Student: What is the target, and where does the antibody sit on it?

Tutor: It is methylated-DNA--protein-cysteine methyltransferase, a DNA repair protein, here from the leotiomyceta fungi. The antibody Fv is modelled against a helical stretch and neighbouring loops. All structures and binding effects here are computed estimates that only experiments could confirm.

Student: Here are the sequences, numbered sequentially along each chain rather than by an antibody scheme.

Target: MHDPQRVYTHLLCIPAGAVTSYAILARQLSSSPRAVGGALRKNPYAPKVPCHRVIAANGFVGGFMGDWQKAPSGINQSKKLDLLKAEGVDFTPEGKLIEKEHVWFKGPWKR

Starting design: VH: QVQLKQSDAELVKPGASVKISCKASGYNLADYYMHWVKQKPEQGLDWIGYILSKFGITKYNEKFKDKVTLTADKSSSTASMHLNSLTSEDSAVYFCKRFNPRRGYWGQGTTLTVSS VL: DILMTQSHKFMSTSVGDRVSITCKASQDISHFLAWYQQKPGRSPKVLIYSASSRATGVPDRFTGSGSGTDFTLTISNVQSEDLTDYFCQQYFSEPLTFGVGTKLELK

Structure prediction before any mutation:
């Protein structure tokens, strides 16, 4: 339970209806977006530990470098989009976040 | 248009079980979280839990986990809440609600009265 | 569990007045707060989400403000149909929790 535990405890701070970015989360953890993406892909607790709520900083649901067919989370992109839809977070057909007030979660990152 | 129609009021005896249903129309029930809320007079609202049936996800408020079971049936477009071992403390109005932080769709409420 | 406190269970007002209903969270919930109106015998209706955003069809006399722990619902130019119950709810973390409500009454 201790390996990537810090990433997973931070994910638990992100409420339904909001998203954060790999860059924001990596900065909070003093890590890199690539390392964060790796931990999210390996998340055995998805979706209870909500890796699907992490998207690209430019608002695309797809992974780094425009890979819209793969989510860099512990769940595939179709499931990621469906979970976010269920939480009231919507994307265009092109996979771009439809921005609503306060949809970007930037903290608080503690209980 | 989205609509949630709940089952009729229930009058039941202590110790019995009851199922309160919530029929969804205007959308696919399986695609969205369905929340359940308990309201007692003068005591406000308690969140019971939710179900997202597309992924087999349920979550219960710890206060209700031994009391409540949530189910959903896509073919009938109906979410259900089963309450067991009823006591007078379970007498309340129960609401189903489709989750959306910006807009809530609520059922009309089902009054449960537990009386001997 | 995050405790949501509405300090006044009842508030008296008159038609045409401006009234403010408060809600305090026991911890920082950022802007993840909704306000509901509930008329007797009816289901709740969302007025405000994200602390300050009006839901579709809600008159602009309803204004939400605050973030963090302290939140306010302000009703300007109170109408007779506004004399009912108001609840805050946090949706920052589970279990989701509600204030006990504030009933607006005619003075």
């Amino acid at each position: 339970m201790h390996d990537p535990q810090r990433v997973y405890t931070h994910l638990l701070c992100i409420p339904a209806g909001a998203v954060t970015s790999y860059a924001i989360l990596a900065r909070q953890l003093s890590s890199s977006p690539r390392a964060v993406g790796g931990a999210l892909r390996k998340n055995p607790y998805a979706p209870k530990v909500p890796c699907h709520r992490v998207i690209a900083a430019n608002g695309f649901v797809g992974g780094f470098m425009g890979d819209w067919q793969k989510a860099p989370s512990g769940i595939n992109q179709s499931k990621k989009l469906d979970l976010l839809k269920a939480e009231g977070v919507d994307f265009t057909p092109e996979g771009k976040l439809i921005e609503k007030e306060h949809v970007w979660f930037k903290g608080p990152w503690k209980r | 248009q989205v609509q949630l129609k709940q089952s009729d009021a229930e009058l039941v005896k202590p110790g019995a079980s009851v199922k309160i249903s919530c029929k969804a129309s205007g959308y696919n029930l399986a695609d969205y979280y369905m929340h359940w809320v308990k309201q007692k007079p003068e005591q406000g609202l308690d969140w019971i839990g939710y179900i997202l049936s597309k992924f087999g996800i349920t979550k219960y408020n710890e206060k209700f986990k031994d009391k409540v079971t949530l189910t959903a049936d896509k073919s009938s477009s109906t979410a259900s809440m089963h309450l067991n071992s009823l006591t007078s403390e379970d007498s309340a109005v129960y609401f189903c609600k489709r989750f959306n932080p910006r807009r809530g769709y609520w059922g009309q409420g089902t009054t449960l009265t537990v009386s001997s | 569990d995050i405790l949501m406190t509405q300090s006044h269970k009842f508030m008296s007002t008159s038609v045409g007045d401006r009234v403010s209903i408060t809600c305090k969270a026991s911890q920082d919930i950022s802007h993840f707060l909704a306000w509901y109106q509930q008329k007797p015998g009816r289901s709740p209706k969302v007025l405000i989400y994200s602390a300050s955003s009006r839901a579709t069809g809600v008159p602009d006399r309803f204004t939400g403000s605050g973030s963090g722990t302290d939140f306010t619902l302000t009703i300007s130019n109170v109408q007779s149909e506004d004399l009912t119950d108001y609840f805050c709810q946090q949706y920052f973390s589970e279990p989701l929790t509600f204030g006990v409500g504030t009933k607006l009454e005619l003075k």

How does heavy-chain K54S with light-chain S50N/F92E fare?

Tutor: It ranks worse than the start, our current lead. Heavy-chain K54 forms a salt bridge with target D82, while light-chain S50 grazes target E101 and H102, and light-chain F92 rests on target F105 and P108. The mutant has no reliable pose, but losing a charge pair and putting charge on a nonpolar patch could both hurt.

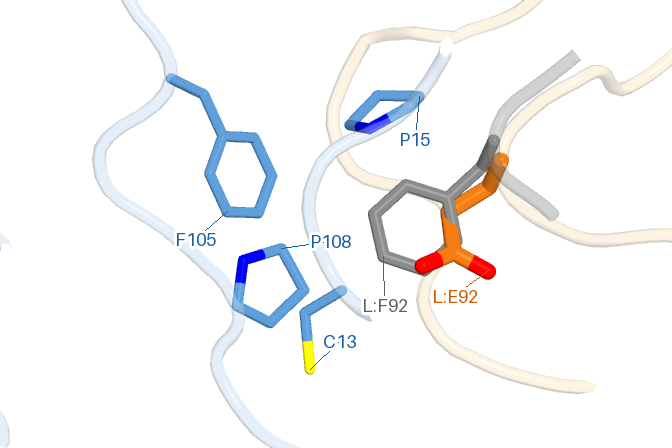
Light-chain F92E overlaid on the earlier pose near target F105 and P108, with the old side chain gray, the new orange and target residues blue. Here and below, any dashes link polar atoms that lie close in one sampled model; only those that persist from model to model count as bonds in the text.

Student: What about heavy-chain K54Y with light-chain H31Y?

Tutor: That ranks worse, and its placement is uncertain. It gives up the salt bridge to target D82 and the histidine that hydrogen-bonds to the backbone of target H102. Either replacement could be responsible.

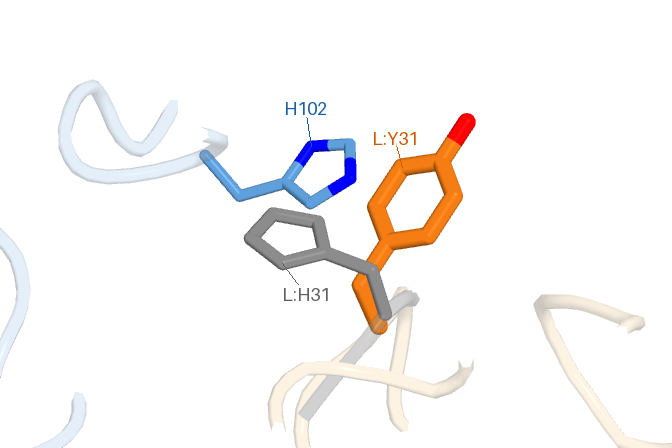
Light-chain H31Y beside target H102.

Student: And heavy-chain Y32N with light-chain D28Y?

Tutor: This mutant also ranks worse. In the current lead, these CDR-H1 and CDR-L1 positions touch target K85 and P108 respectively. Asparagine may cover the lysine less well than a ring does, though no dependable pose shows it.

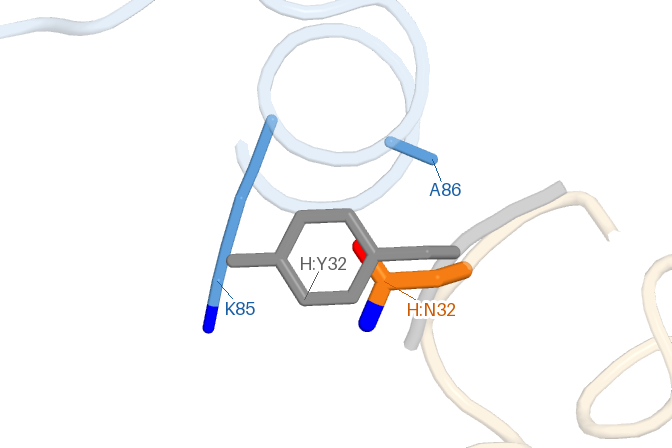
Heavy-chain Y32N overlaid on the earlier pose near target K85 and A86.

Student: What does heavy-chain R102M do alone?

Tutor: It ranks worse, with no clear pose. This CDR-H3 arginine hydrogen-bonds to the backbone of target G88 and lies against target K100. Methionine is also long but cannot donate that bond, suggesting the polar tip matters.

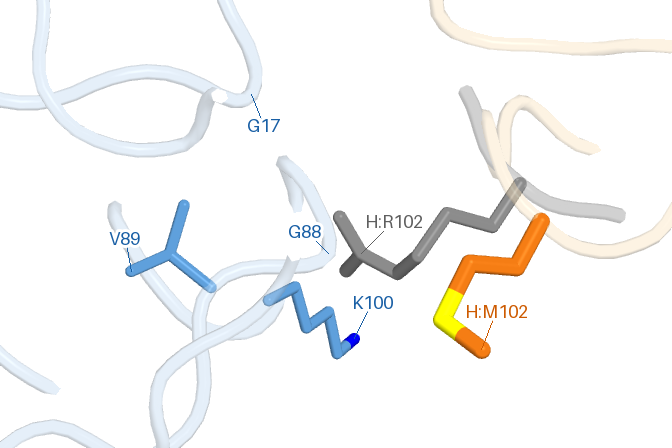
Heavy-chain R102M near target G88 and K100.

Student: How about heavy-chain L52Y/F99Y?

Tutor: The pair ranks worse. Heavy-chain L52 meets target A86, and heavy-chain F99 meets target A16 and E87. Tyrosines might crowd these spots, but the new contacts are unresolved.

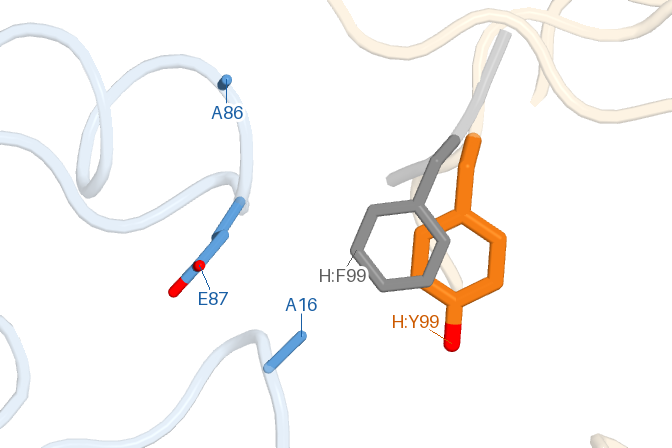
Heavy-chain F99Y overlaid on the earlier pose near target A16, A86 and E87.

Student: And heavy-chain F55M/R102D?

Tutor: Again it ranks worse, without a trustworthy pose. It removes the CDR-H2 ring lying across target K79, D82 and L83, and aspartate cannot donate arginine's hydrogen bond to target G88.

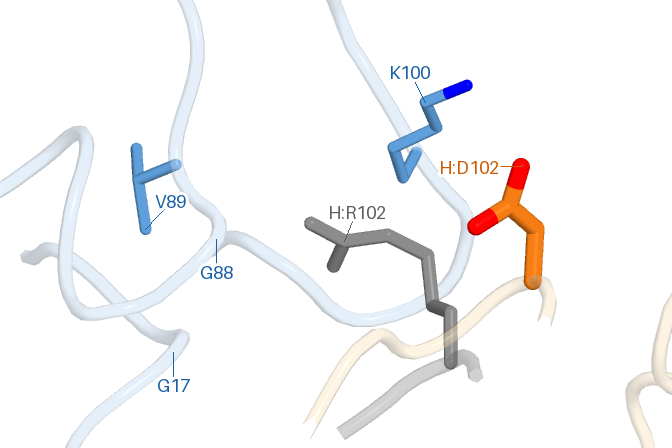
Heavy-chain R102D overlaid on the earlier pose near target G88 and K100.

Student: What happens with heavy-chain F55K and light-chain F32L/F92I?

Tutor: They rank worse. Three interface rings go together, including light-chain F32, which covers target P15, A18 and F105. Lost nonpolar contact is plausible, but the pose is uncertain and no single replacement can be blamed.

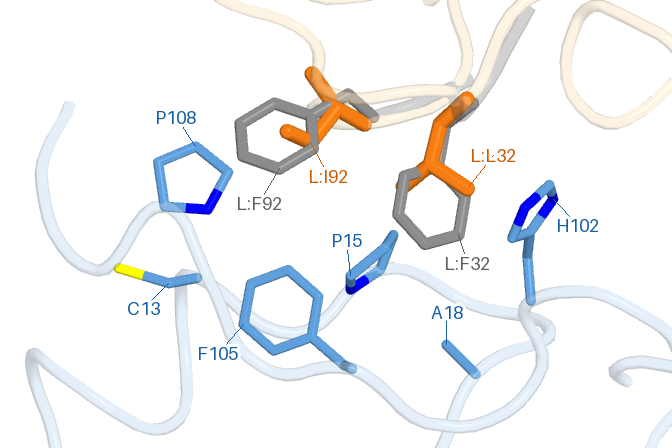
Light-chain F32L/F92I overlaid on the earlier pose near target P15, A18, F105 and P108.

Student: How about light-chain H31Y/S52D?

Tutor: This ranks far better and becomes the current lead. The tyrosine stays against target H102 but loses histidine's backbone hydrogen bond. Where serine only brushes target E101 and H102, aspartate hydrogen-bonds to H102. That bond may outweigh repulsion from nearby E101, although this mutant cannot separate the two replacements.

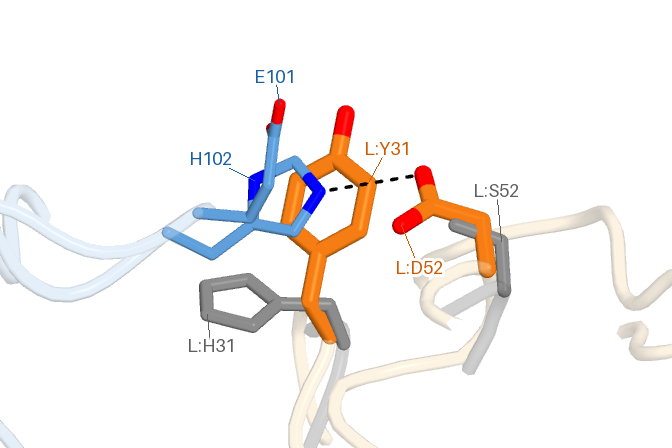
Light-chain H31Y/S52D beside target E101 and H102.

Student: What does heavy-chain Y32D/F55M do to that design?

Tutor: It ranks far worse and cannot be placed reliably. Both original rings lie on the target helix, one at K85 and the other across K79, D82 and L83, so the helix may need their broad surfaces.

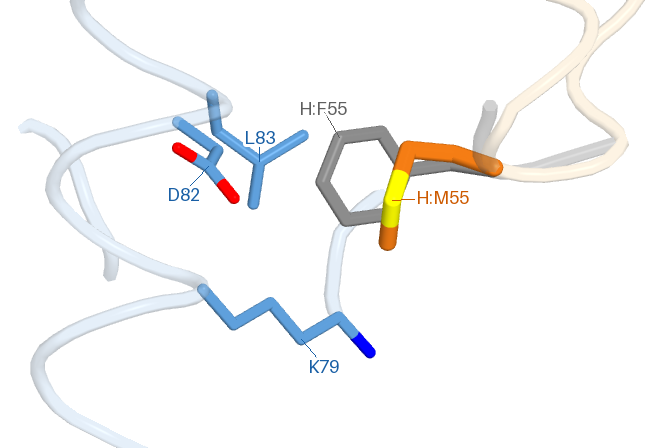
Heavy-chain F55M overlaid on the earlier pose near target K79, D82 and L83.

Student: And heavy-chain D31I?

Tutor: It ranks about the same, so aspartate stays. The salt bridge to target K85 disappears, and isoleucine only grazes target A86. That charge pair apparently contributes little.

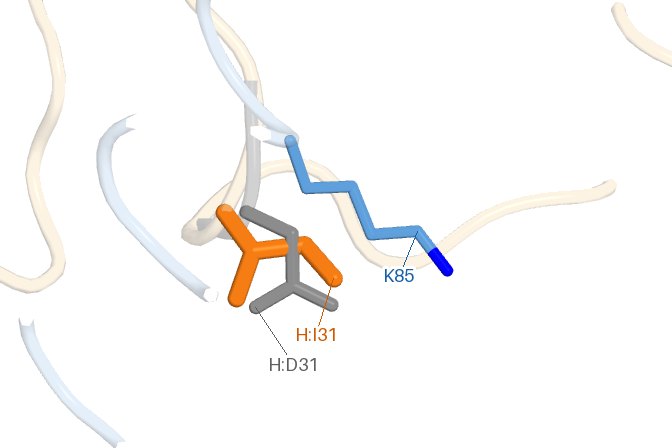
Heavy-chain D31I near target K85.

Student: What about heavy-chain L52M with light-chain Q27E/D52Y?

Tutor: That combination ranks worse. Methionine keeps little of leucine's contact with target A86, and glutamate loses glutamine's faint touch on target K110 and R111. Tyrosine leans on target H102 without aspartate's hydrogen bond. The salt bridge from heavy-chain D31 to target K85 also goes, leaving several possible causes.

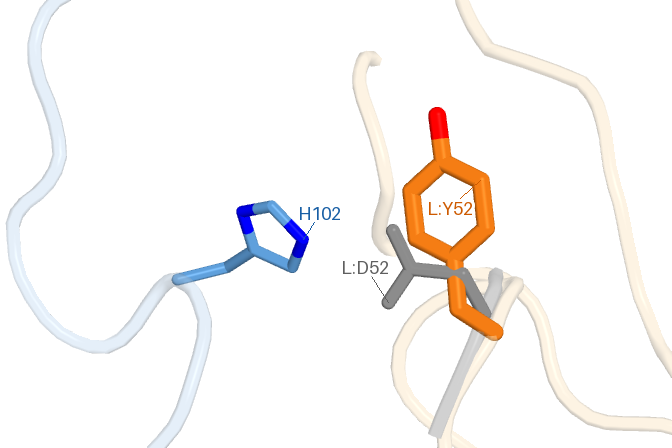
Light-chain D52Y beside target H102.

Student: How does heavy-chain Y32F with light-chain D28I fare?

Tutor: It ranks far worse, with no settled pose. The ring against target K85 loses only its hydroxyl, while the residue against target P108 becomes nonpolar. The known contacts don't explain so large a drop.

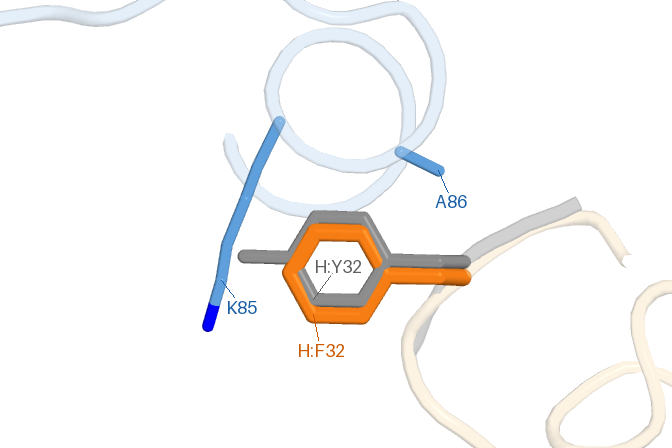
Heavy-chain Y32F overlaid on the earlier pose near target K85 and A86.

Student: And light-chain D52T alone?

Tutor: This one ranks far worse. Threonine hydrogen-bonds to target E101 instead of H102, and the pose shifts. Relieving the like-charge pairing evidently doesn't compensate, which suggests aspartate helps position this design.

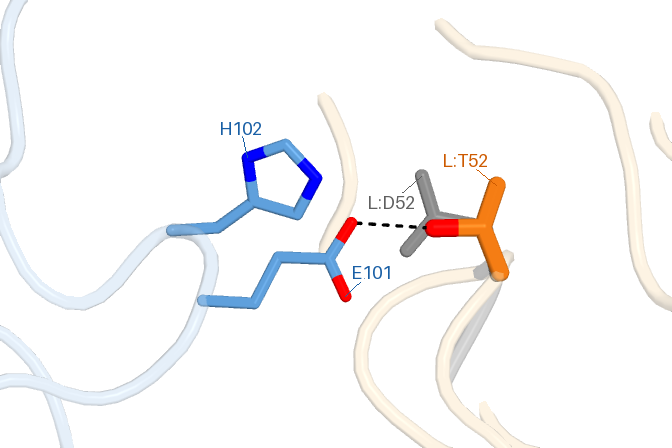
Light-chain D52T beside target E101 and H102.

Student: What does light-chain F92I do by itself?

Tutor: It ranks better and joins the current lead. Isoleucine keeps phenylalanine's contacts with target F105 and P108 and adds P15, perhaps because its branched shape fits more closely. Its earlier poor showing may reflect its companions or the different background.

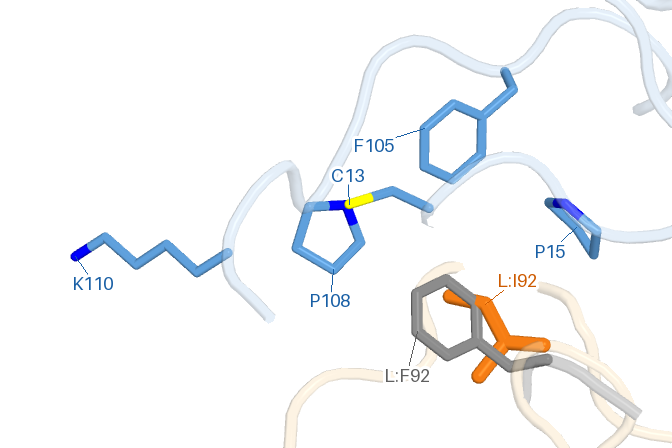
Light-chain F92I near target P15, F105 and P108.

Student: How about heavy-chain L52Y/F55L with light-chain Y91H?

Tutor: The mutant ranks far worse, and its pose is unresolved. It adds bulk at target A86, removes the ring over target L83 and changes a residue that just reaches target P15. Disturbed helix contacts are one possible reason.

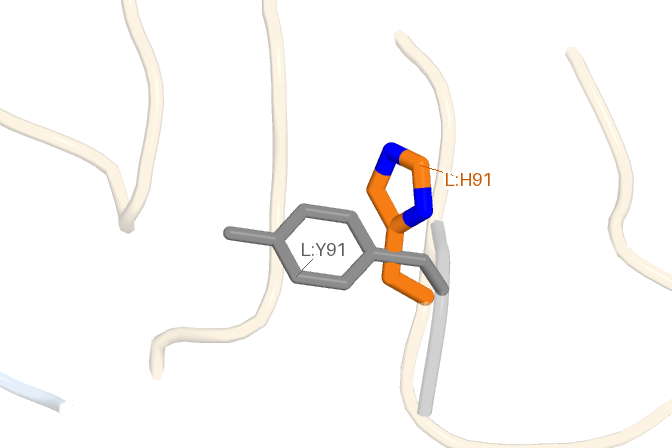
Light-chain Y91H overlaid on the earlier pose, with no target residue close enough to draw.

Student: And heavy-chain I57F with light-chain Y31K/Y49H?

Tutor: It ranks better, and all three carry forward. Phenylalanine keeps isoleucine's contact with target P47 and also reaches L83. Light-chain position 31 lets go of target H102, while framework position 49, previously without stable contact, now meets it. Elsewhere, heavy-chain D31 settles against target K85, and new hydrogen bonds join heavy-chain R102 to the target G17 backbone and light-chain S53 to target H102. No replacement can be credited alone.

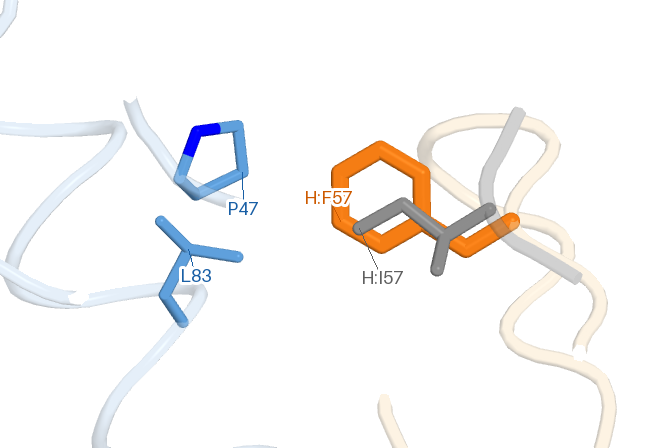
Heavy-chain I57F near target P47 and L83.

Student: Which design is best overall?

Tutor: That one, with heavy-chain I57F and light-chain H31K/Y49H/S52D/F92I relative to the start. It ranks far better than the start, and its interface is confidently predicted.

Final design: VH: QVQLKQSDAELVKPGASVKISCKASGYNLADYYMHWVKQKPEQGLDWIGYILSKFGFTKYNEKFKDKVTLTADKSSSTASMHLNSLTSEDSAVYFCKRFNPRRGYWGQGTTLTVSS VL: DILMTQSHKFMSTSVGDRVSITCKASQDISKFLAWYQQKPGRSPKVLIHSADSRATGVPDRFTGSGSGTDFTLTISNVQSEDLTDYFCQQYISEPLTFGVGTKLELK

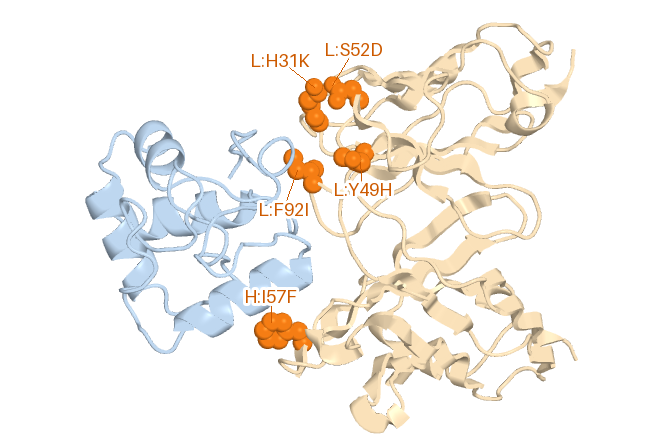
The final complex, with the target pale blue, the binder pale orange and side chains that differ from the start as orange spheres.

Student: So what does this target want from a binder?

Tutor: Along the target helix from K79 to E87, the predictions favor aromatic and nonpolar cover from heavy-chain Y32, L52, F55, F57 and F99, though that evidence comes from combined replacements. They also favor heavy-chain R102 as a donor to the target backbone at G17 and G88.

On the light chain, they favor nonpolar F32 and I92 over the target patch of P15, F105 and P108, with polar H49 and S53 around target H102. Aspartate is preferred to threonine at light-chain 52, although its hydrogen bond is not among the final contacts.

They disfavor removing the helix-facing rings or heavy-chain R102 and, less certainly, losing heavy-chain K54's salt bridge to target D82 or putting charge at light-chain 92. The salt bridge from heavy-chain D31 appears dispensable for predicted binding.